How do you get a grip on a patch of beta sheet where greasy side chains sit among charged ones? A binder has to cover the nonpolar surface without stranding a charge or a backbone polar group away from water. That is the problem posed by our target, a dinitrogenase iron-molybdenum cofactor biosynthesis domain-containing protein from Desulfosporosinus.

Here is the target: MAKKIAIPTNGEVLDAHFGRAAAFTVFEIEGQTARLVEVLSTVGLQHQHEGLANMFKNKGVEVLVCGGIGGGMINGLNAVGLQVVSGASGRVADVAQAYAEGKVVSTGSVCQHDHGHDHGHDHGHSCH

And here is our starting binder, a nanobody: QVQLQESGGGLVQPGGSLRLSCAASGRTSIYSLMGWFRQAPGKGREFVASILWLDGRTDYTDSVKGRFTISRDNAKNTMYLQMNNLKPEDTATYYCARQDLYTGTNRESDFPHWGQGTQVTVSS

A model of the two together, with the target as the first chain:
């Protein structure tokens, strides 16, 4: 169970574009309740994914809950200890609460649909 | 450009009550923290109370717990500070302040937006 999650944020809704988000909203998961603990400004960190990953690690974020994200980016984030849950949408507070209740599932596995195995690099490939 | 307008200060006897208001000129996002600070003559500005716009979660400095209550009216974009059982040591200029994006702390340096202040004087 993740202790802290982050959601890319555009206004009050989840920003569909992880790397371009100007803010990430951090929630702490307590039982089945999401508690907002911080909003991180990422102005100046757009398109700097290593800087974003360092910020999340420094804040104790363990899970990124996002909309669309490429398979290669997921692998890169996993390599630095961040779990990715993709395919979410809607209001950030509702997404966080749905995650806390176990109602948000990653759709990353649905990208492996035409053969049952994949021998190539999976870059920019995203689905829900 | 955000403007914060305090009101409700004044002169009151020990044991009395006052209610401060802070109206913000723009919509306060759910990510914002609004707070009250105070500055007594010859002292630094100190944190008094804060409220997180999303869920109304509050925090208070120890010396005001049980006597002061912070609240918000989202529809009016206004924060309030109800001050009961006032003491001479509560005498100060009270400032409304806002973090546009909640930083996780009540540190003075984390608030870029400030009102002009309203005077509260508690004396016999």
């Amino acid at each position: 169970m993740a202790k802290k999650i982050a959601i890319p944020t555009n206004g009050e809704v989840l920003d569909a574009h992880f790397g371009r988000a100007a803010a990430f909203t951090v929630f702490e998961i307590e039982g089945q309740t999401a508690r907002l603990v911080e909003v991180l400004s990422t102005v100046g960190l757009q398109h700097q994914h290593e800087g974003l990953a360092n910020m999340f690690k420094n804040k104790g974020v363990e899970v990124l809950v996002c909309g669309g994200i490429g398979g290669g980016m997921i692998n890169g984030l996993n390599a630095v200890g961040l779990q990715v849950v993709s395919g979410a949408s809607g209001r950030v507070a509702d997404v966080a609460q749905a995650y806390a209740e176990g109602k948000v599932v990653s759709t990353g596995s649905v990208c492996q649909h035409d053969h049952g195995h994949d021998h190539g690099h999976d870059h920019g490939h995203s689905c829900h | 450009q955000v403007q914060l307008q305090e009101s409700g200060g004044g002169l009151v006897q020990p044991g009395g009550s006052l209610r401060l208001s802070c109206a913000a000129s723009g919509r306060t996002s759910i990510y914002s923290l609004m707070g009250w600070f105070r500055q007594a003559p010859g002292k630094g500005r100190e944190f008094v109370a804060s409220i997180l716009w999303l869920d109304g979660r509050t925090d208070y400095t120890d010396s005001v717990k049980g006597r002061f209550t912070i609240s918000r009216d989202n529809a009016k974009n206004t924060m309030y500070l109800q001050m009961n059982n006032l003491k001479p040591e509560d005498t100060a200029t009270y400032y409304c302040a806002r973090q546009d994006l909640y930083t996780g702390t009540n540190r003075e340096s984390d608030f870029p937006h400030w009102g002009q202040g309203t005077q509260v004087t508690v004396s016999s």

Residues are numbered sequentially along each chain, without an antibody scheme. Every structure and outcome here is a computer prediction, with no laboratory measurement behind it. Each mutant carries one mutation in the binder and is compared with its parent, the best design so far.

## L101Y in CDR3

We begin with L101, which rests against the target's V39, and make it tyrosine. The mutant's affinity is estimated to be lower than the parent's. It finds no reliable placement on the target, so we have no new contacts to read. Perhaps the ring lacks room in this parent. We keep leucine.

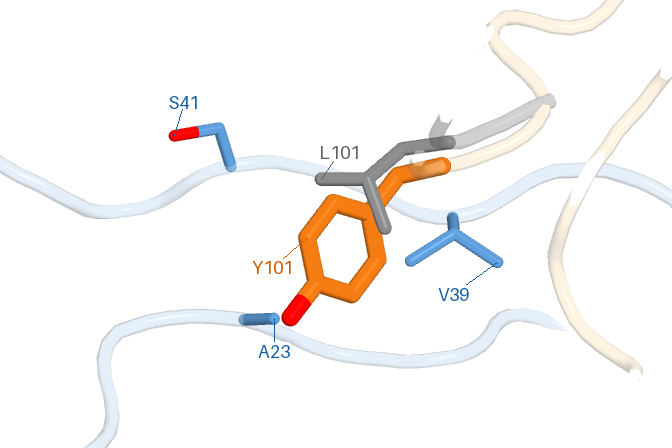
L101Y, with the old side chain in gray, the new one in orange, and target residues A23, V39 and S41 in blue. Here and below, any dashes link polar atoms that lie close in one sampled model; the text goes by what most predictions agree on, which may be fewer bonds.

## Y31N in CDR1

Y31 touches the target's T9, G11, E12, T25, L36 and V39, and hydrogen-bonds to the G11 backbone. Suppose we make it asparagine. The predicted binding outlook is likely negative. The binding geometry becomes uncertain, plausibly because a small amide covers nonpolar surface poorly. The parent stands.

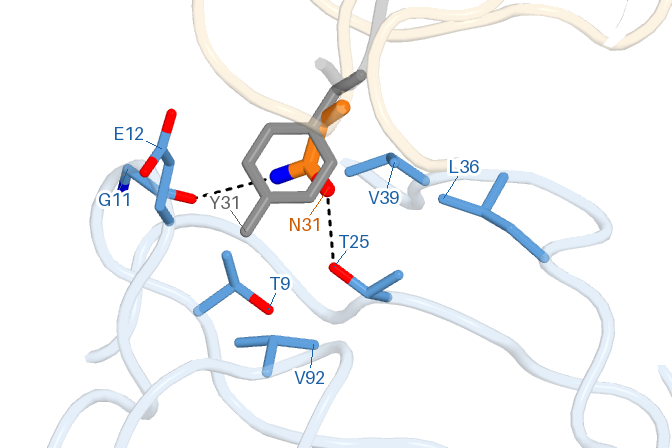
Y31N among target residues including G11, E12, L36 and V39.

## L101N in CDR3

Now asparagine replaces L101, beside the target's V39. In this mutant, predicted recognition of the target about equals the parent's. N101 still touches V39, while the target's L36 gains contact with binder L52 and loses it with binder Y102. Leucine's greasiness apparently adds little here, but the mutation is not carried forward.

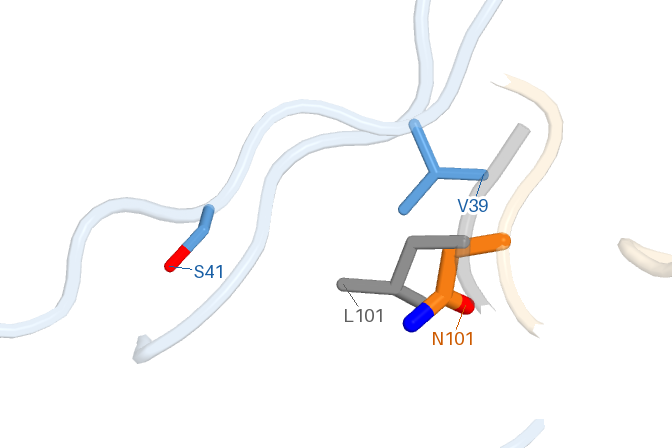
L101N beside target residues V39 and S41.

## G104H in CDR3

G104 only grazes the target's V37 and E38. What if it becomes histidine? The computed affinity declines, and no convincing complex emerges. The loop may need glycine's backbone freedom, or there may be no space for a side chain. Glycine stays.

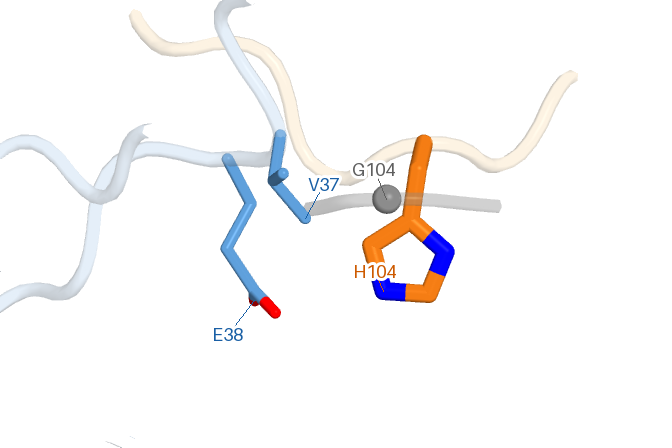
G104H near target residues V37 and E38.

## L101F in CDR3

This time L101, the neighbour of target V39, becomes phenylalanine. Affinity is estimated to fall below the parent's, and the placement is again unreliable. Both rings fare worse where asparagine is tolerated, which suggests crowding in the present surroundings. We set it aside.

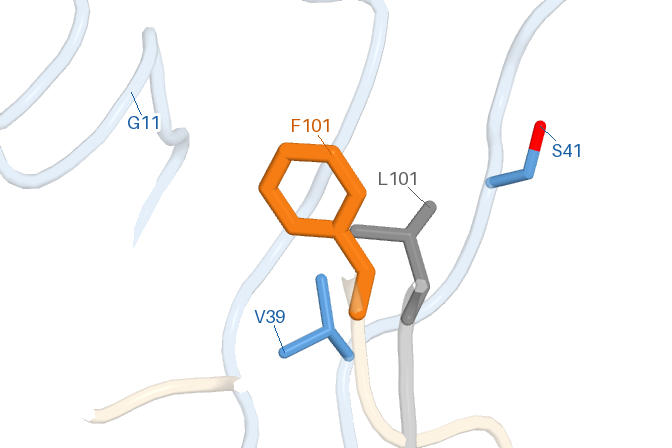
L101F with target residues G11, V39 and S41.

## Y102P in CDR3

Y102 lies against the target's L36 and V37, and its backbone hydrogen-bonds to that of V39. We substitute proline. The modelled outlook for binding is unfavourable, with no trustworthy geometry. Proline removes the ring, lacks a backbone NH and constrains the loop, and any of these could matter. We retain tyrosine.

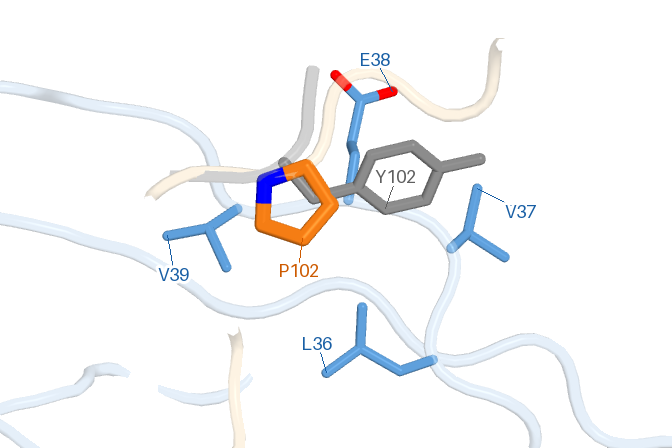
Y102P along target residues L36 through V39.

## Y31D in CDR1

Back to Y31, which spans the target from the G11 loop to L36 and V39, and now becomes aspartate. Recognition is predicted to be poorer than in the parent. We get no dependable contacts, but a carboxylate would plausibly be ill suited to nonpolar surface beside the target's acidic E12. The parent is unchanged.

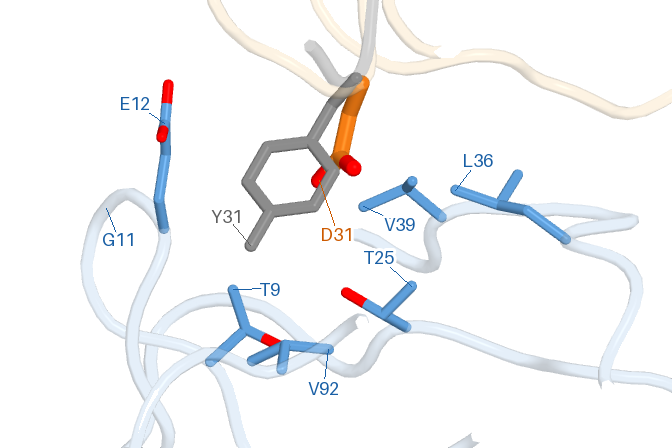
Y31D laid onto the parent's pose, near target residues including E12, L36 and V39.

## Y31L in CDR1

Take that same tyrosine, with its broad contacts and its hydrogen bond to target G11, and make it leucine. The predicted affinity improves greatly.

L31 gives up the hydrogen bond and nestles against the target's L36, V39 and V92, all aliphatic. Nearby, binder S29 now touches and hydrogen-bonds to target E12, and the backbone of binder I30 bonds to E12 too. A likely reading is that leucine fits the greasy patch while letting CDR1 settle around the glutamate. This mutant becomes the parent.

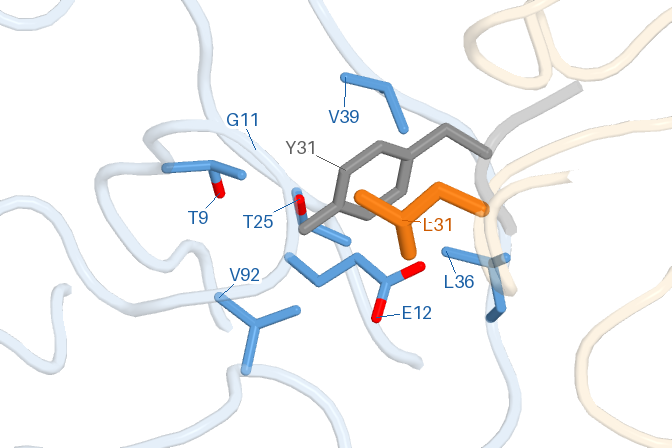
Y31L among target residues including E12, L36, V39 and V92.

## Y102T in CDR3

Next, threonine replaces Y102, which covers the target's L36 and V37. The estimated affinity is far lower than the parent's, and the complex is poorly defined. Threonine can still offer ordinary backbone hydrogen bonds, so the missing tyrosine side chain is the likelier cause. Y102 stays.

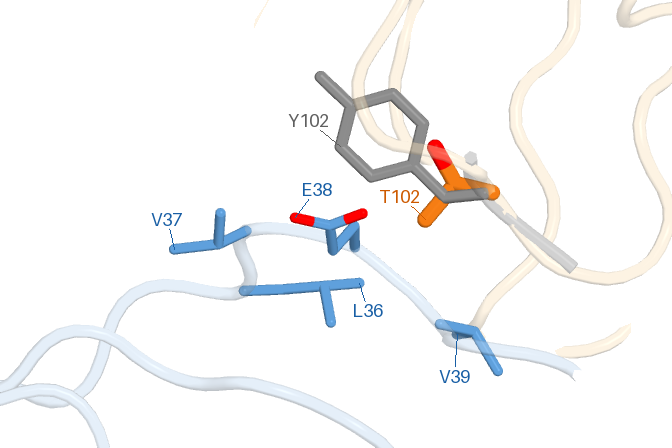
Y102T laid onto the parent's pose, beside target residues L36 through V39.

## L52F in CDR2

L52 touches the target's L36, and we enlarge it to phenylalanine. The computed binding outlook is strongly negative. The binder cannot be placed with any certainty. Several binder residues converge on L36, so a rigid ring may overfill the space. We keep L52.

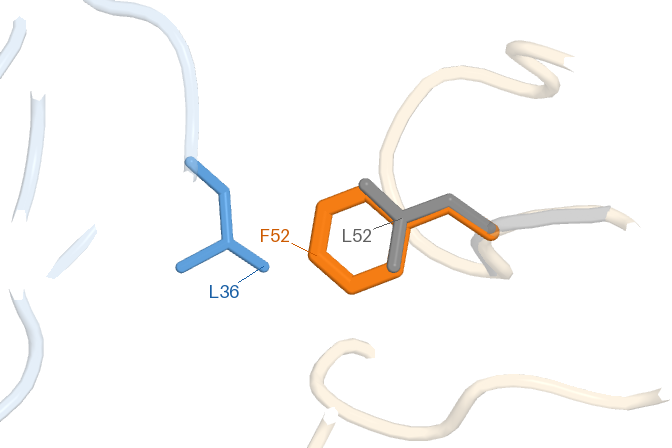
L52F laid onto the parent's pose, next to target residue L36.

## R57D in CDR2

R57 hydrogen-bonds to the backbone of target L36 and lies against target R35, positive beside positive. Aspartate reverses its charge. Modelled recognition is poorer than in the parent. D57 makes no lasting contact with the target, and may simply be too short to form a salt bridge with R35. Arginine remains.

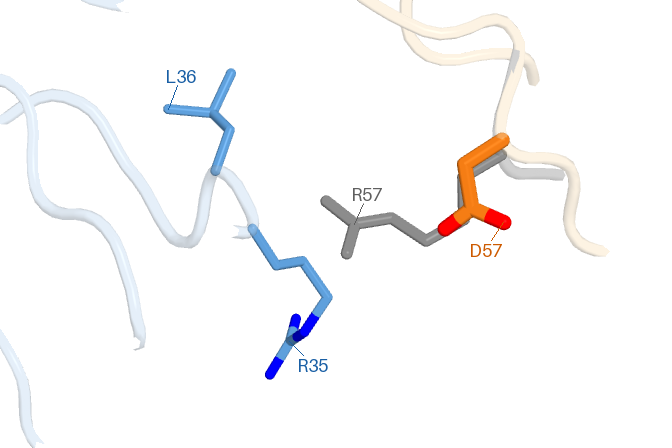
R57D near target residues R35 and L36.

## L31I in CDR1

Here we swap L31, which meets the target's L36, V39 and V92, for its isomer isoleucine. The expected affinity declines. I31 keeps L36 and V39 but loses V92, and binder S29 lets go of target E12. Branching closer to the backbone seems to alter both the side chain's reach and the loop's seating. Leucine is retained.

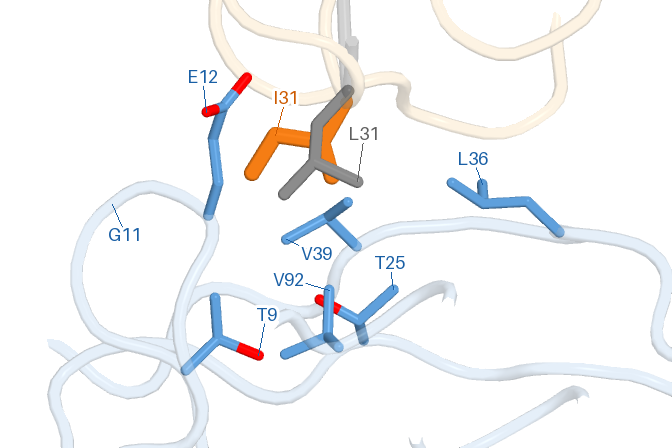
L31I among target residues including E12, L36, V39 and V92.

## R57Y in CDR2

Now R57, with its contacts to target R35 and the L36 backbone, becomes tyrosine. Affinity is estimated to be close to the parent's. Y57 has no consistent partner, binder S29 sits less closely against target E12, and binder L31 loses target V92.

So arginine's contacts look dispensable. Aspartate and tyrosine both lose them, and the contacts do not explain why only aspartate does worse. We stay with the parent.

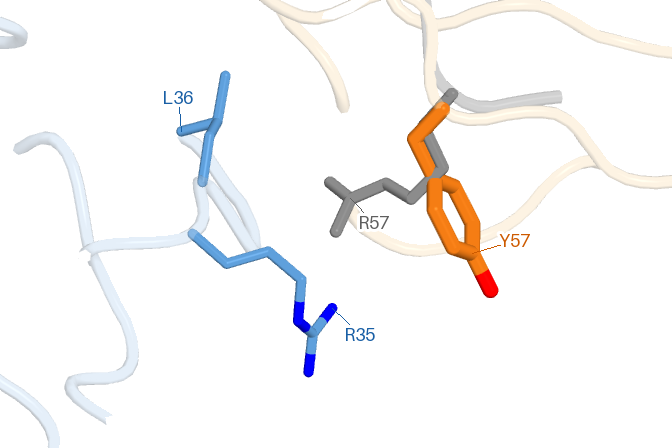
R57Y near target residues R35 and L36.

## Y102L in CDR3

What about leucine for Y102, against the target's nonpolar L36 and V37? The predicted outlook for binding is much worse, and no clear arrangement emerges. Taken with proline and threonine, this suggests that the site needs tyrosine's broad, flat shape as well as nonpolar surface. We keep tyrosine.

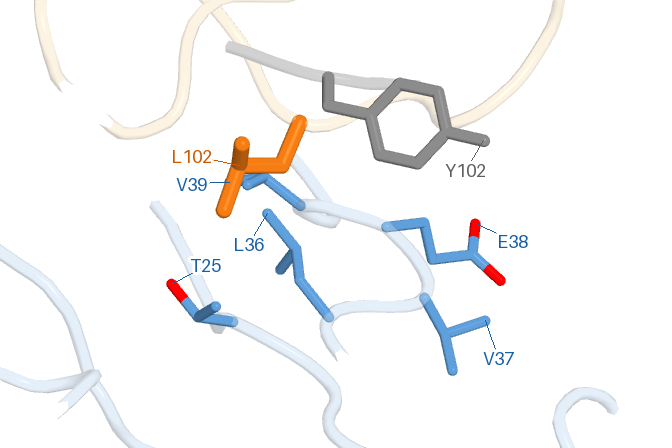
Y102L with target residues T25 and L36 through V39.

## L54Y in CDR2

In this parent, L54 touches the target's L36 and A93. We change it to tyrosine. Predicted recognition improves over the parent's. Y54 keeps both contacts, reaches target F27 and hydrogen-bonds to the backbone of target A34. The gain probably comes from combining a larger nonpolar face with a polar anchor. This mutant is our new parent.

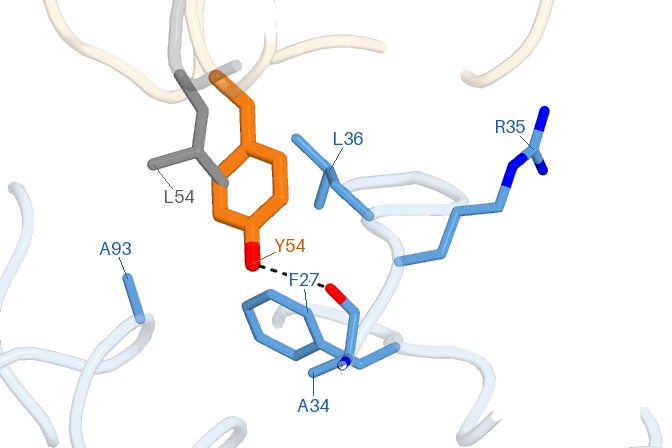
L54Y with target residues F27, A34, R35, L36 and A93.

## L101Y on the current parent

L101 still touches only target V39. We try tyrosine again, now with Y31L and L54Y in place. The computed affinity improves.

Y101 contacts the target's T9, G11, A23 and V39 and hydrogen-bonds to the G11 backbone, while binder Y54 gains contact with target A34 and R35. Recall that binder Y31 once held T9, G11 and that same backbone bond. Shrinking it plausibly freed the space, although no mutant separates that effect from the influence of L54Y. We carry L101Y forward.

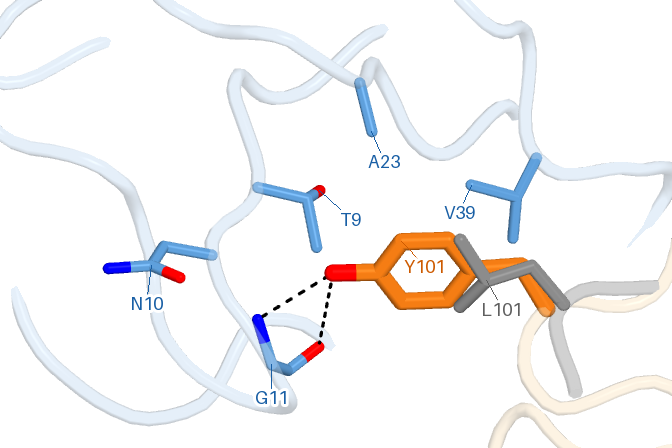
L101Y with target residues T9, N10, G11, A23 and V39.

## Y101I in CDR3

Now Y101, which reaches from target V39 to the G11 loop, becomes isoleucine. The mutant's affinity is estimated to be far below the parent's. I101 touches only V39, and binder Y54 loses its close packing with target A34 and R35. Isoleucine presumably lacks both the reach and the hydroxyl to engage the loop. Y101 stays.

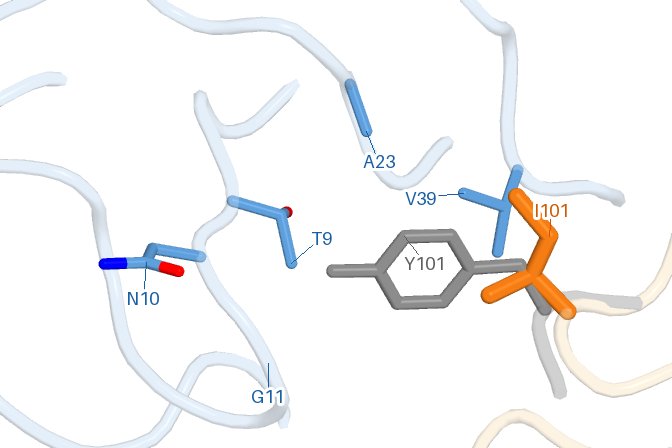
Y101I with target residues T9, N10, G11, A23 and V39.

## T28I in CDR1

T28 has no persistent contact with the target, and we make it isoleucine. The modelled binding outlook is likely neutral. I28 finds no partner either, which probably explains the indifference, though binder Y54 does lose some contact with target A34. We keep threonine.

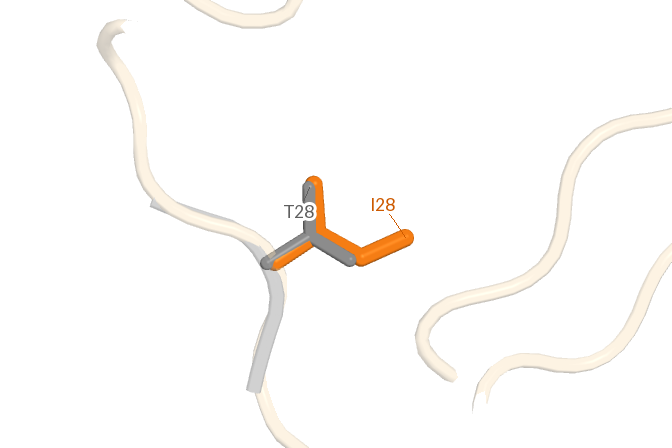
T28I, with no target residue close enough to be drawn.

## What this target wants

The best design carries Y31L, L54Y and L101Y. Its interface is modelled with confidence, and it is predicted to bind far better than the starting nanobody.

Here is its sequence: QVQLQESGGGLVQPGGSLRLSCAASGRTSILSLMGWFRQAPGKGREFVASILWYDGRTDYTDSVKGRFTISRDNAKNTMYLQMNNLKPEDTATYYCARQDYYTGTNRESDFPHWGQGTQVTVSS

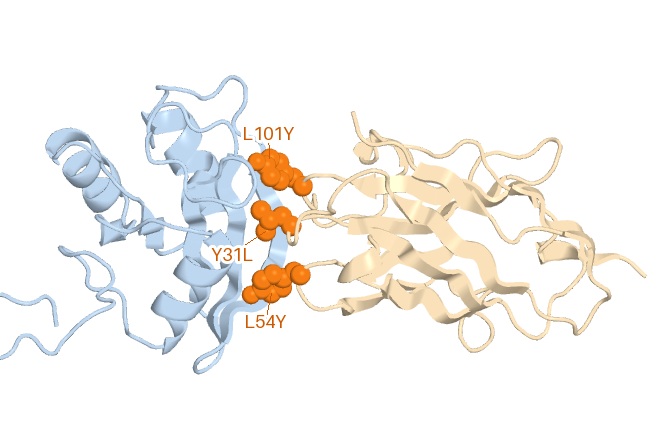
The whole final complex, with the target in pale blue, the binder in pale orange and the side chains that differ from the start as orange spheres.

The predictions favor a closely fitted nonpolar core around the target's L36 and V39. On the binder, that means leucine at 31, reaching target V92, leucine at 52, and tyrosine at 102, whose backbone pairs with target V39.

Around that core, they favor tyrosines that both cover surface and hydrogen-bond to the target's backbone: Y54 to A34, and Y101 to G11. The latter helps only in the background carrying L31 and Y54, so a rejected mutation can deserve another look once its neighbours change. In CDR1, the binder holds target E12 through a salt bridge from R27 and hydrogen bonds from S29 and the I30 backbone. There is more latitude at binder positions 28 and 57, which tolerate isoleucine and tyrosine respectively.

As for what to avoid in the binder, the predictions argue against small polar residues or isoleucine at 31, phenylalanine at 52, aspartate at 57 and histidine at 104. They also disfavor rings at both 31 and 101 together, and trading either Y101 or Y102 for a smaller side chain, even a greasy one.